Mutations in a minibinder against a Moraxella DUF2059 protein

The starting design is a 79-residue minibinder, modelled with two helices lying against a DUF2059 domain-containing protein from Moraxella. Every structure and every effect on binding described here comes from computation, with no experiment behind it.

Target sequence: MKKYLLGICLALSMQATAYVGATANFTKSIFDKIITYSIMDSLQEHDTAKQACAIDIVTSQTKSLAENYVNTALTKDELPLMDEFFDTSLGQDMIAWVEFGNMDDIDDLDKMFDFDKYPTGKYEKYRAVTDKYFDSNMIEQVFSDDVTLLGAFLVSAVKCNIFDSEQ

Starting binder sequence: NYYYYFLYPKKQADVLAEVLADFLKDLQEAKDNGEDNEETIAKILIKYVKILKEKKKELKKEMDEIIEKAKKEEEEEKK

The predicted pose of the binder on its target:
Amino acid sequence: MKKYLLGICLALSMQATAYVGATANFTKSIFDKIITYSIMDSLQEHDTAKQACAIDIVTSQTKSLAENYVNTALTKDELPLMDEFFDTSLGQDMIAWVEFGNMDDIDDLDKMFDFDKYPTGKYEKYRAVTDKYFDSNMIEQVFSDDVTLLGAFLVSAVKCNIFDSEQ
Amino acid sequence: NYYYYFLYPKKQADVLAEVLADFLKDLQEAKDNGEDNEETIAKILIKYVKILKEKKKELKKEMDEIIEKAKKEEEEEKK
């Protein structure tokens, strides 16, 4: 098992950074929120230090996944418009909600996020690109390289001693 | 409206949590049986890659139906 970890770690570290824009950053934030929630739930019988250890390892690998999603979901002509959307007050509030919002309370969004202050006409310029971005299958792209994602989770389970409880 | 923009990530998180829990269970069983060798771990990984692929297809179909229904209702209300 440990010699596979070296090969997986080398492959993961070779996914070096490329151009980073607001849309890619937002996409990484959603992927990280999905992963954090999923790891906390799947490892709920383990202490919070082990959960944090696993989260850090897996979320370190999501930048290239986010860039792949953005490049698949939007054309190179559409991406600058979506980046511009994230400079708007609506876009900034979406960023804040993804970063600080509680995914367990998704049904309470109306209580936490006042949608009425964002009239559709003010944002009509962005409607086509935001619909396209959010209508695309993010779960397919979060796991577009399922071997890499599940491999990163396997590495995290070994490195964070998930299996090495004294049975 | 903007609600379904965040419903999709929640459903994705639920699917991933279920897959990760089952993946861990099979990995732990292989370790407990002394079968955590390269071949067995690779088979378990391939198994869960396939499971996740099928669950992604199911979720996409569900979400496409929800989004389409919501857009129809929005258009009917504008008339």

The binder's first helix supplies most of the interface. Near its beginning, Phe6 rests on target Met94, Trp97 and Leu109. In the middle, binder Ala13, Leu16, Ala17 and Leu20 gather around target Ser38. Farther along, binder Phe23, Leu24 and Leu27 cover a hydrophobic patch formed by target Leu150, Phe153, Leu154 and Phe163. The second helix contributes less, including a salt bridge from its Lys56 to target Asp146. Each variant mutates the incumbent, meaning the best binder so far.

The p.Leu27Val variant shows essentially unchanged predicted binding to the target. Valine at this first-helix position touches target Leu154 and Phe163 just as leucine does, so the patch seems to accept a shorter hydrophobic side chain. The salt bridge from binder Lys31 to target Asp164 disappears at no evident cost. The starting design remains the incumbent.

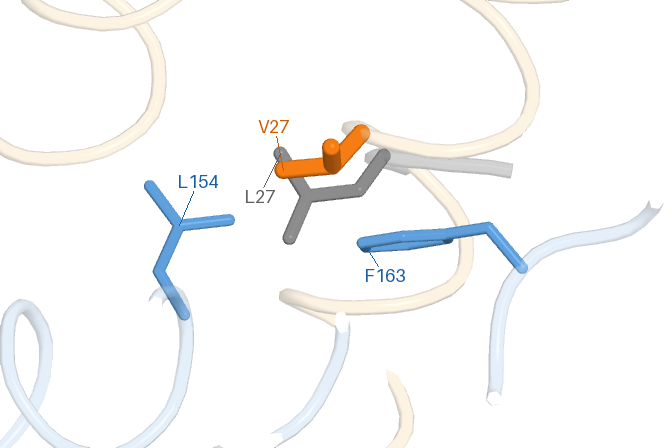
The p.Leu27Val site, with the old side chain in gray, the new one in orange, and target Leu154 and Phe163 in blue. These views use one predicted model apiece and draw its polar contacts as dashes; the text goes by what most predictions agree on, which may be fewer bonds.

The binder with p.Ala13Glu, p.Lys53His and p.Leu59Arg is predicted to underperform the incumbent by a wide margin. Glu13 keeps the alanine's contact with target Tyr37 and its backbone hydrogen bond to target Ser38, but loses target Ile34. On the second helix, position 53 only grazes target Asp146 and position 59 has no lasting contact, before or after. A charged group beside hydrophobic residues is a plausible cause, though the three mutations are not separated. None is kept.

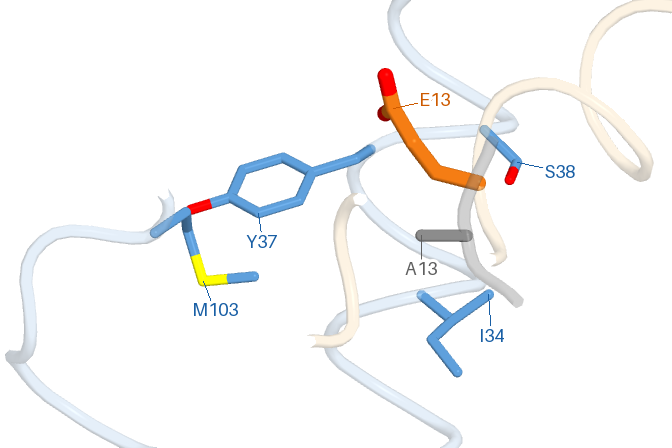
The p.Ala13Glu site with target Ile34, Tyr37, Ser38 and Met103.

In comparison to the incumbent, the binder carrying p.Ala13Glu, p.Lys56Gly and p.Ile67Thr shows a loss of predicted affinity. Here Glu13 retains all of the alanine's contacts. Gly56 gives up the lysine's salt bridge to target Asp146 and its hydrogen bond to the backbone of target Phe143, while binder position 67 stays off the interface. The missing polar bonds may matter, as may glycine's tendency to loosen a helix, but the other mutations could contribute. The incumbent stands.

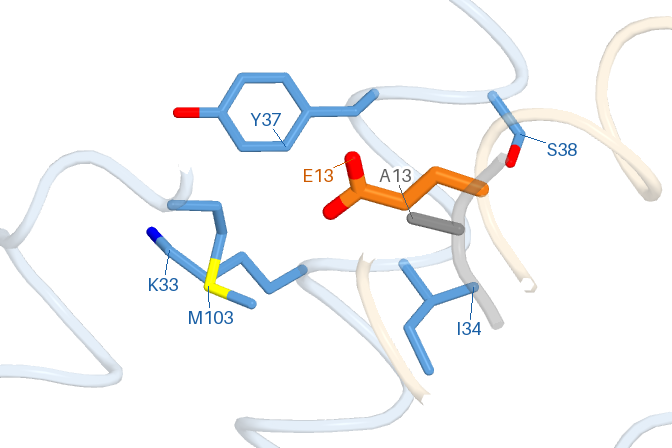
The p.Ala13Glu site beside target Lys33, Ile34, Tyr37 and Ser38.

In the p.Leu52Met variant, modelled recognition of the target is about the same. Methionine, flexible and similar to leucine in size, lies against the same target residues, Phe143 and Asp146. This second-helix position appears to take either side chain, and leucine is retained.

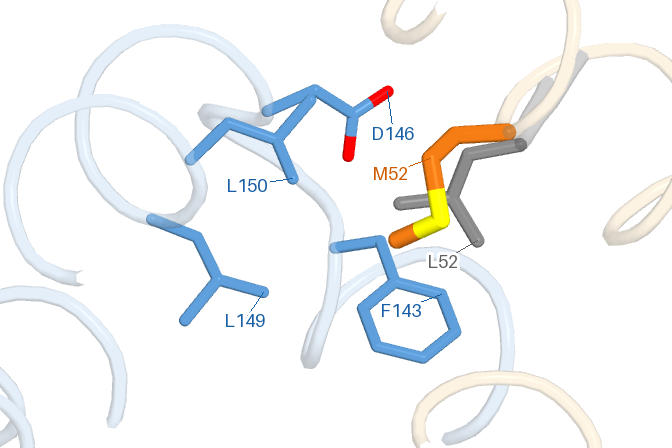
The p.Leu52Met site with target Phe143, Asp146, Leu149 and Leu150.

The mutation p.Leu20Gln, compared with the incumbent, is predicted to enhance affinity. Leucine at this first-helix position meets target Ser38 and Phe153. Glutamine keeps both contacts and adds hydrogen bonds to target Ser38 and Ser42, although binder Ala13 loses its backbone bond to the former. The likely advantage is that the amide gives the serine hydroxyls a polar partner while the side chain still reaches the aromatic ring. This variant becomes the incumbent.

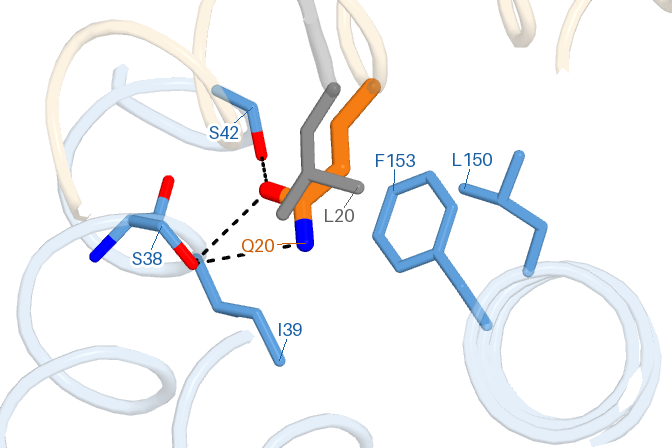
The p.Leu20Gln site with target Ser38, Ser42 and Phe153.

The p.Glu38Pro variant shows reduced binding in the prediction. Neither the incumbent's glutamate nor the proline holds a stable contact with the target, so contacts do not explain the result. Proline lacks a backbone amide hydrogen and restricts the chain, which may disturb the second helix. Glutamate stays.

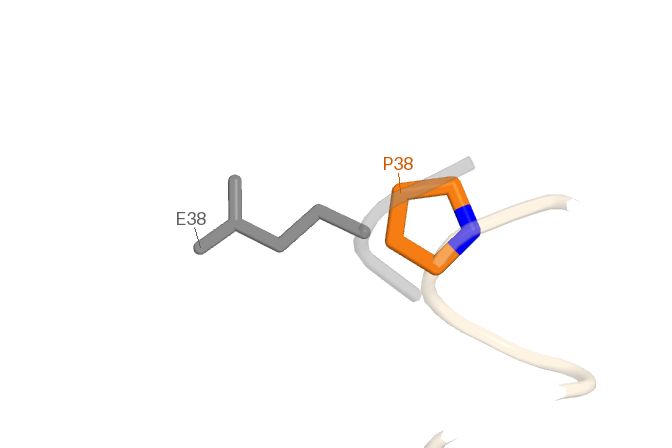
The p.Glu38Pro site, with no target residue near enough to draw.

The binder with p.Ala17Trp, p.Lys56Gln and p.Lys60Glu is computed to fall far below the incumbent. The pose shifts, and where Ala17 touches target Ser38 and Asp41, the bulky tryptophan reaches target Ile39, Ser42, Leu43 and Phe153. Binder Gln56 loses the lysine's bonds to target Phe143 and Asp146. Binder Glu60 gains a hydrogen bond to target Ser144 but brings a negative charge close to target Glu140. Crowding on the first helix and poorer charge matching on the second could both be responsible. All three are dropped.

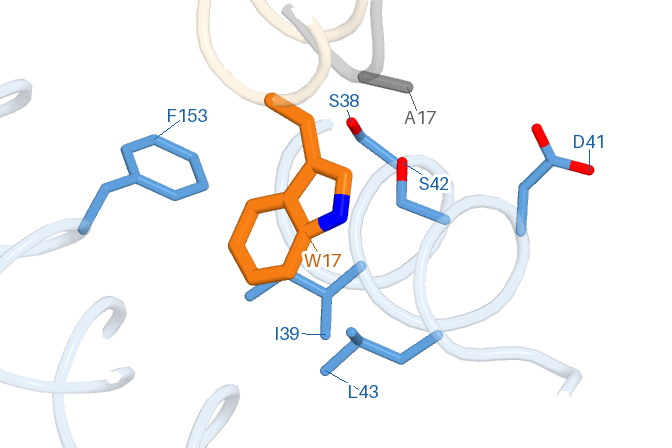
The p.Ala17Trp site with target Ser38, Ile39, Asp41, Ser42, Leu43 and Phe153.

Relative to the incumbent, the binder carrying p.Pro9Leu, p.Gln12Val and p.Ala13Ile shows a modelled loss of affinity. The binder again settles differently. Its Leu9 leaves target Met103 and picks up target Phe31, Ile139 and Phe143. Its Val12 trades target Ile34 and Ile139 for Phe143, and its Ile13 trades target Tyr37 for Ile35. The larger residues at 9 and 13 may push the first helix out of place despite their hydrophobic surroundings. The variant is set aside.

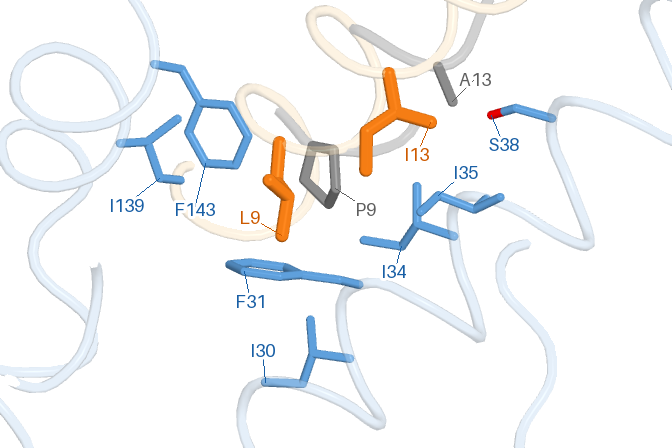
The p.Pro9Leu and p.Ala13Ile sites with target Phe31, Ile34, Ile35, Ile139 and Phe143, the old binder superimposed on the new pose.

In the p.Tyr5Phe variant, predicted recognition of the target is poorer. Binder Tyr5 leans on target Phe134. Without the hydroxyl, the ring also meets target Ile30, Tyr69, Tyr133, Asp135 and Ile139, but binder Leu16 parts from target Phe143 and binder Leu24 from target Phe153. Richer packing at one end of the helix may come at the expense of the fit farther along. The mutation is not kept.

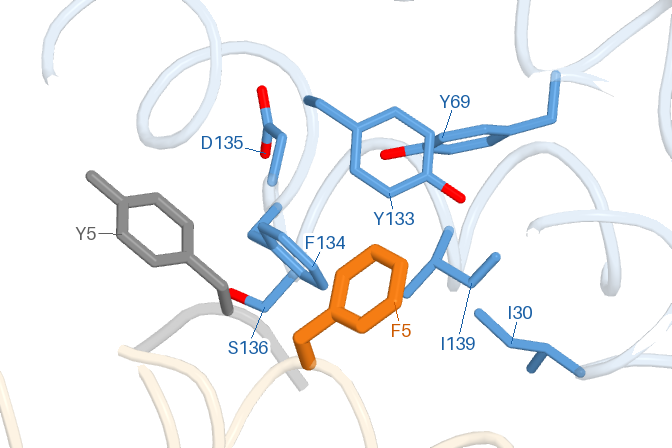
The p.Tyr5Phe site with target Ile30, Tyr69, Tyr133, Phe134 and Ile139, the old binder superimposed on the new pose.

The mutation p.Ala13Val is predicted to reduce affinity sharply against the incumbent. Alanine sits against target Ile34 and Tyr37, whereas the valine variant cannot be placed reliably on the target, leaving no new contacts to read. This single change suggests that the site has little room for a branched side chain, and valine also favors helices less. Both readings fit the isoleucine variant, and limited room would also fit the glutamate variants. Alanine stays.

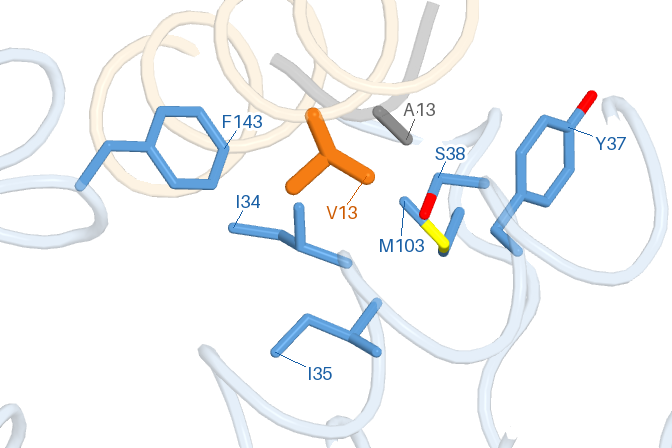
The p.Ala13Val variant overlaid on the earlier design's pose, with target Ile34, Tyr37 and Ser38.

The variant combining p.Lys31Arg, p.Lys53Glu and p.Lys60Gln shows reduced computed binding. In the incumbent, Lys31 lies on target Phe163, Lys53 brushes target Asp146, and Lys60 meets target Asn137 and Glu140. None of the replacements keeps a lasting contact. Removing positive charge from the second helix near acidic target residues may be unfavorable, but that cannot be separated from the lost packing at binder position 31. The lysines remain.

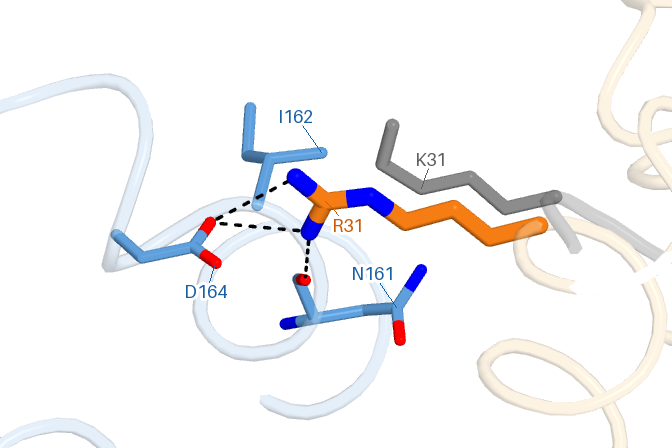
The p.Lys31Arg site with target Asn161, Ile162 and Asp164, the old binder superimposed on the new pose.

The binder with p.Tyr2Pro, p.Tyr5Val and p.Pro9Ala is predicted to outbind the incumbent. Its Pro2 rests on target Phe113 and Phe134, where the tyrosine only skims target Asp110. Its Val5 keeps target Phe134 and adds Met138 and Ile139, and its Ala9 keeps target Ile34 while exchanging Met103 for Ile139. Binder Asn1 also gains a hydrogen bond between its backbone and that of target Phe134. Proline suits the start of a helix better than the interior, so a more regular helix with compact side chains may fit more closely. No single mutation can be credited, and all three join Gln20 in the new incumbent.

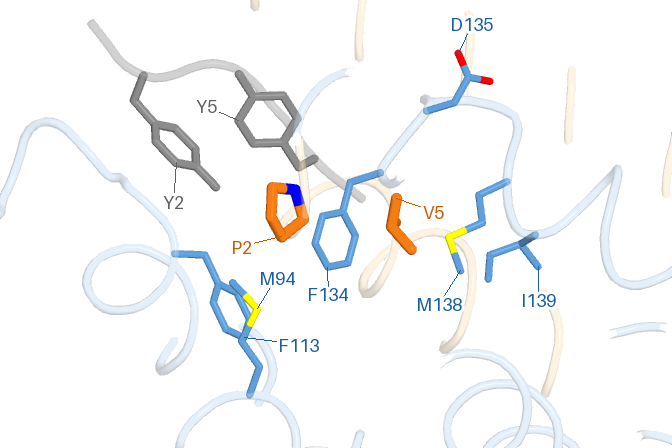
The p.Tyr5Val and p.Tyr2Pro sites with target Phe113, Phe134, Met138 and Ile139, the old binder superimposed on the new pose.

In comparison to this incumbent, the binder carrying p.Tyr3Val, p.Phe6Met and p.Ala9Leu shows a loss of expected affinity. Its Val3 touches target Leu109 in place of Ile106 and Asp110. Its Met6 keeps target Trp97 but exchanges Ile30, Val98 and Leu109 for Ile106, Met112 and Phe113. Its Leu9 leaves target Ile139, and the backbone bond from binder Asn1 is gone. Losing the aromatic rings or enlarging position 9 may unseat the start of the helix. The incumbent is unchanged.

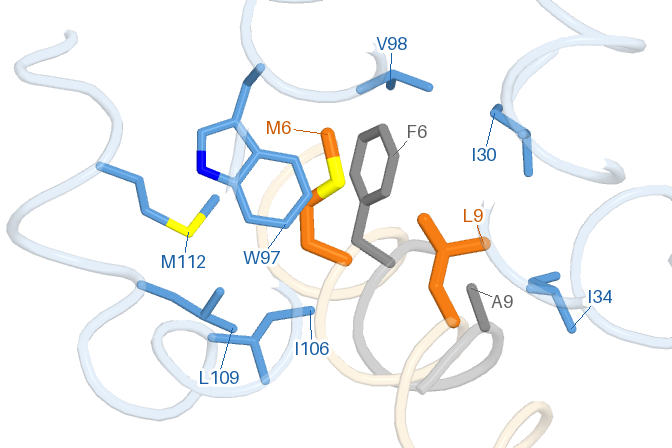
The p.Phe6Met and p.Ala9Leu sites with target Ile30, Ile34, Trp97, Val98 and Leu109.

In the variant with p.Ala9Lys, p.Lys10Glu and p.Gln12Asp, modelled recognition of the target is far poorer. No dependable pose emerges, so only the old contacts offer clues. Binder Ala9 and Gln12 both face target Ile34 and Ile139, where burying charges should be costly. Binder Lys10 lies by target Met103 and Asp104, and the aspartate could repel a glutamate. None of these mutations is carried forward.

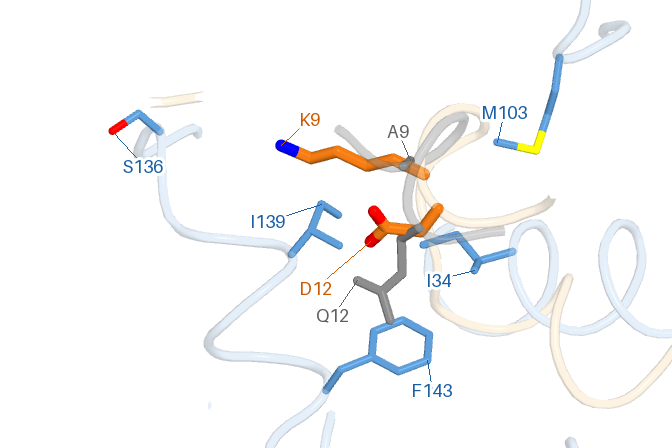
The p.Ala9Lys and p.Gln12Asp sites overlaid on the earlier design's pose, with target Ile34, Met103, Ile139 and Phe143.

Together, p.Ala9Leu, p.Leu16Arg and p.Ala17Ile are predicted to reduce affinity compared with the incumbent. Binder Arg16 leaves target Ser38 for Phe143 and a salt bridge with Asp146, and binder Ile17 adds target Tyr37. However, binder Leu9 again loses target Ile139. As in the other p.Ala9Leu variant, binder Asn1, Pro2 and Val5 lose their respective contacts with target Phe134, Phe113 and Met138. The repetition points to bulk at position 9 without proving it. The incumbent holds.

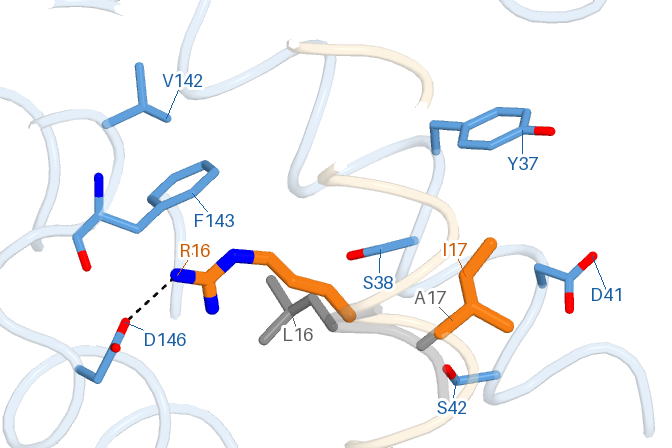
The p.Leu16Arg and p.Ala17Ile sites with target Tyr37, Ser38, Asp41, Phe143 and Asp146.

The p.Leu16Phe variant shows about the same predicted binding. Phenylalanine preserves the leucine's contact with target Ser38 and extends to target Phe143, Leu149 and Leu150. There seems to be room for a ring here, though the extra packing brings no clear benefit. Leucine is kept.

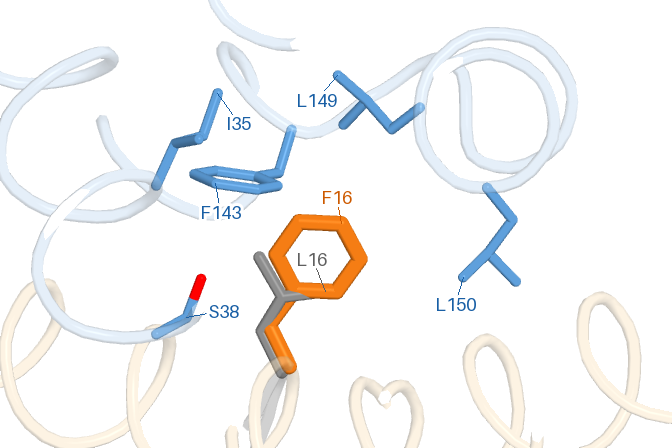
The p.Leu16Phe site with target Ser38, Phe143, Leu149 and Leu150.

The binder with p.Leu7Ile is computed to roughly match the incumbent. Both isomers touch target Ile106 from early in the first helix, suggesting that this hydrophobic contact is insensitive to where the side chain branches. The mutation is not adopted.

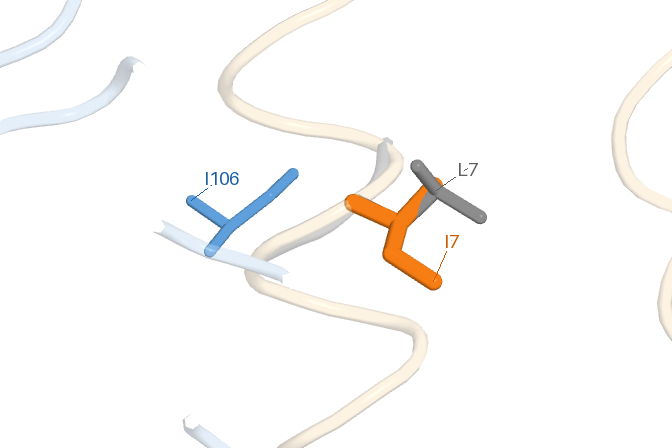
The p.Leu7Ile site with target Ile106.

The best design overall carries p.Tyr2Pro, p.Tyr5Val, p.Pro9Ala and p.Leu20Gln. It is predicted to bind far better than the starting design, and its interface is modelled with confidence.

Final binder sequence: NPYYVFLYAKKQADVLAEVQADFLKDLQEAKDNGEDNEETIAKILIKYVKILKEKKKELKKEMDEIIEKAKKEEEEEKK

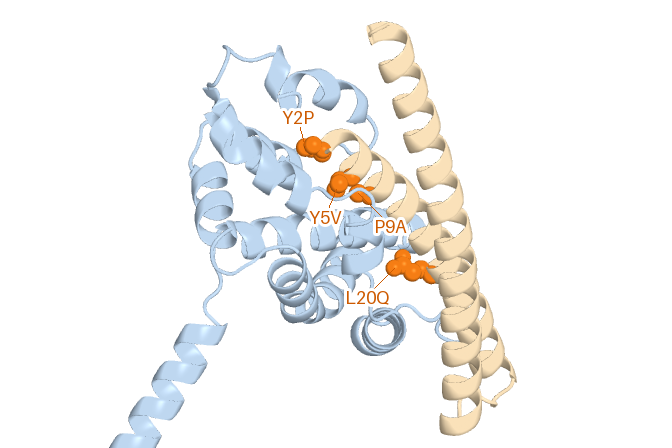
The whole final complex, with the target in pale blue, the binder in pale orange and the side chains that differ from the start as orange spheres.

Against this target, the predictions favor a long helix with a mostly hydrophobic face and a compact beginning. Binder Pro2, Val5 and Ala9, supported as a set, cover target Phe113, Phe134, Met138, Ile139 and Ile34, while binder Phe6 fills the area around target Trp97. In the middle, binder position 13 is best left as alanine, and probably position 17 too. Position 20 benefits from a glutamine that can hydrogen-bond to target Ser38 and Ser42. Beyond it, hydrophobic residues at binder positions 23, 24 and 27 cover the patch around target Phe153, Leu154 and Phe163. On the second helix, the favored designs keep Lys56 and Lys60 opposite target Asp146 and Glu140, although those lysines are only changed in combinations.

Conservative hydrophobic swaps at binder positions 7, 16, 27 and 52 are tolerated without predicted gain. The predictions disfavor valine at 13, phenylalanine at 5 and proline at 38. On the weaker evidence of combined mutations, they also disfavor bulk at 9 and 17, charges at 9, 12 and 13, and acidic residues facing the target's own. Added contacts at one position are a poor guide by themselves, and the predictions favor side chains that let the whole helix stay seated.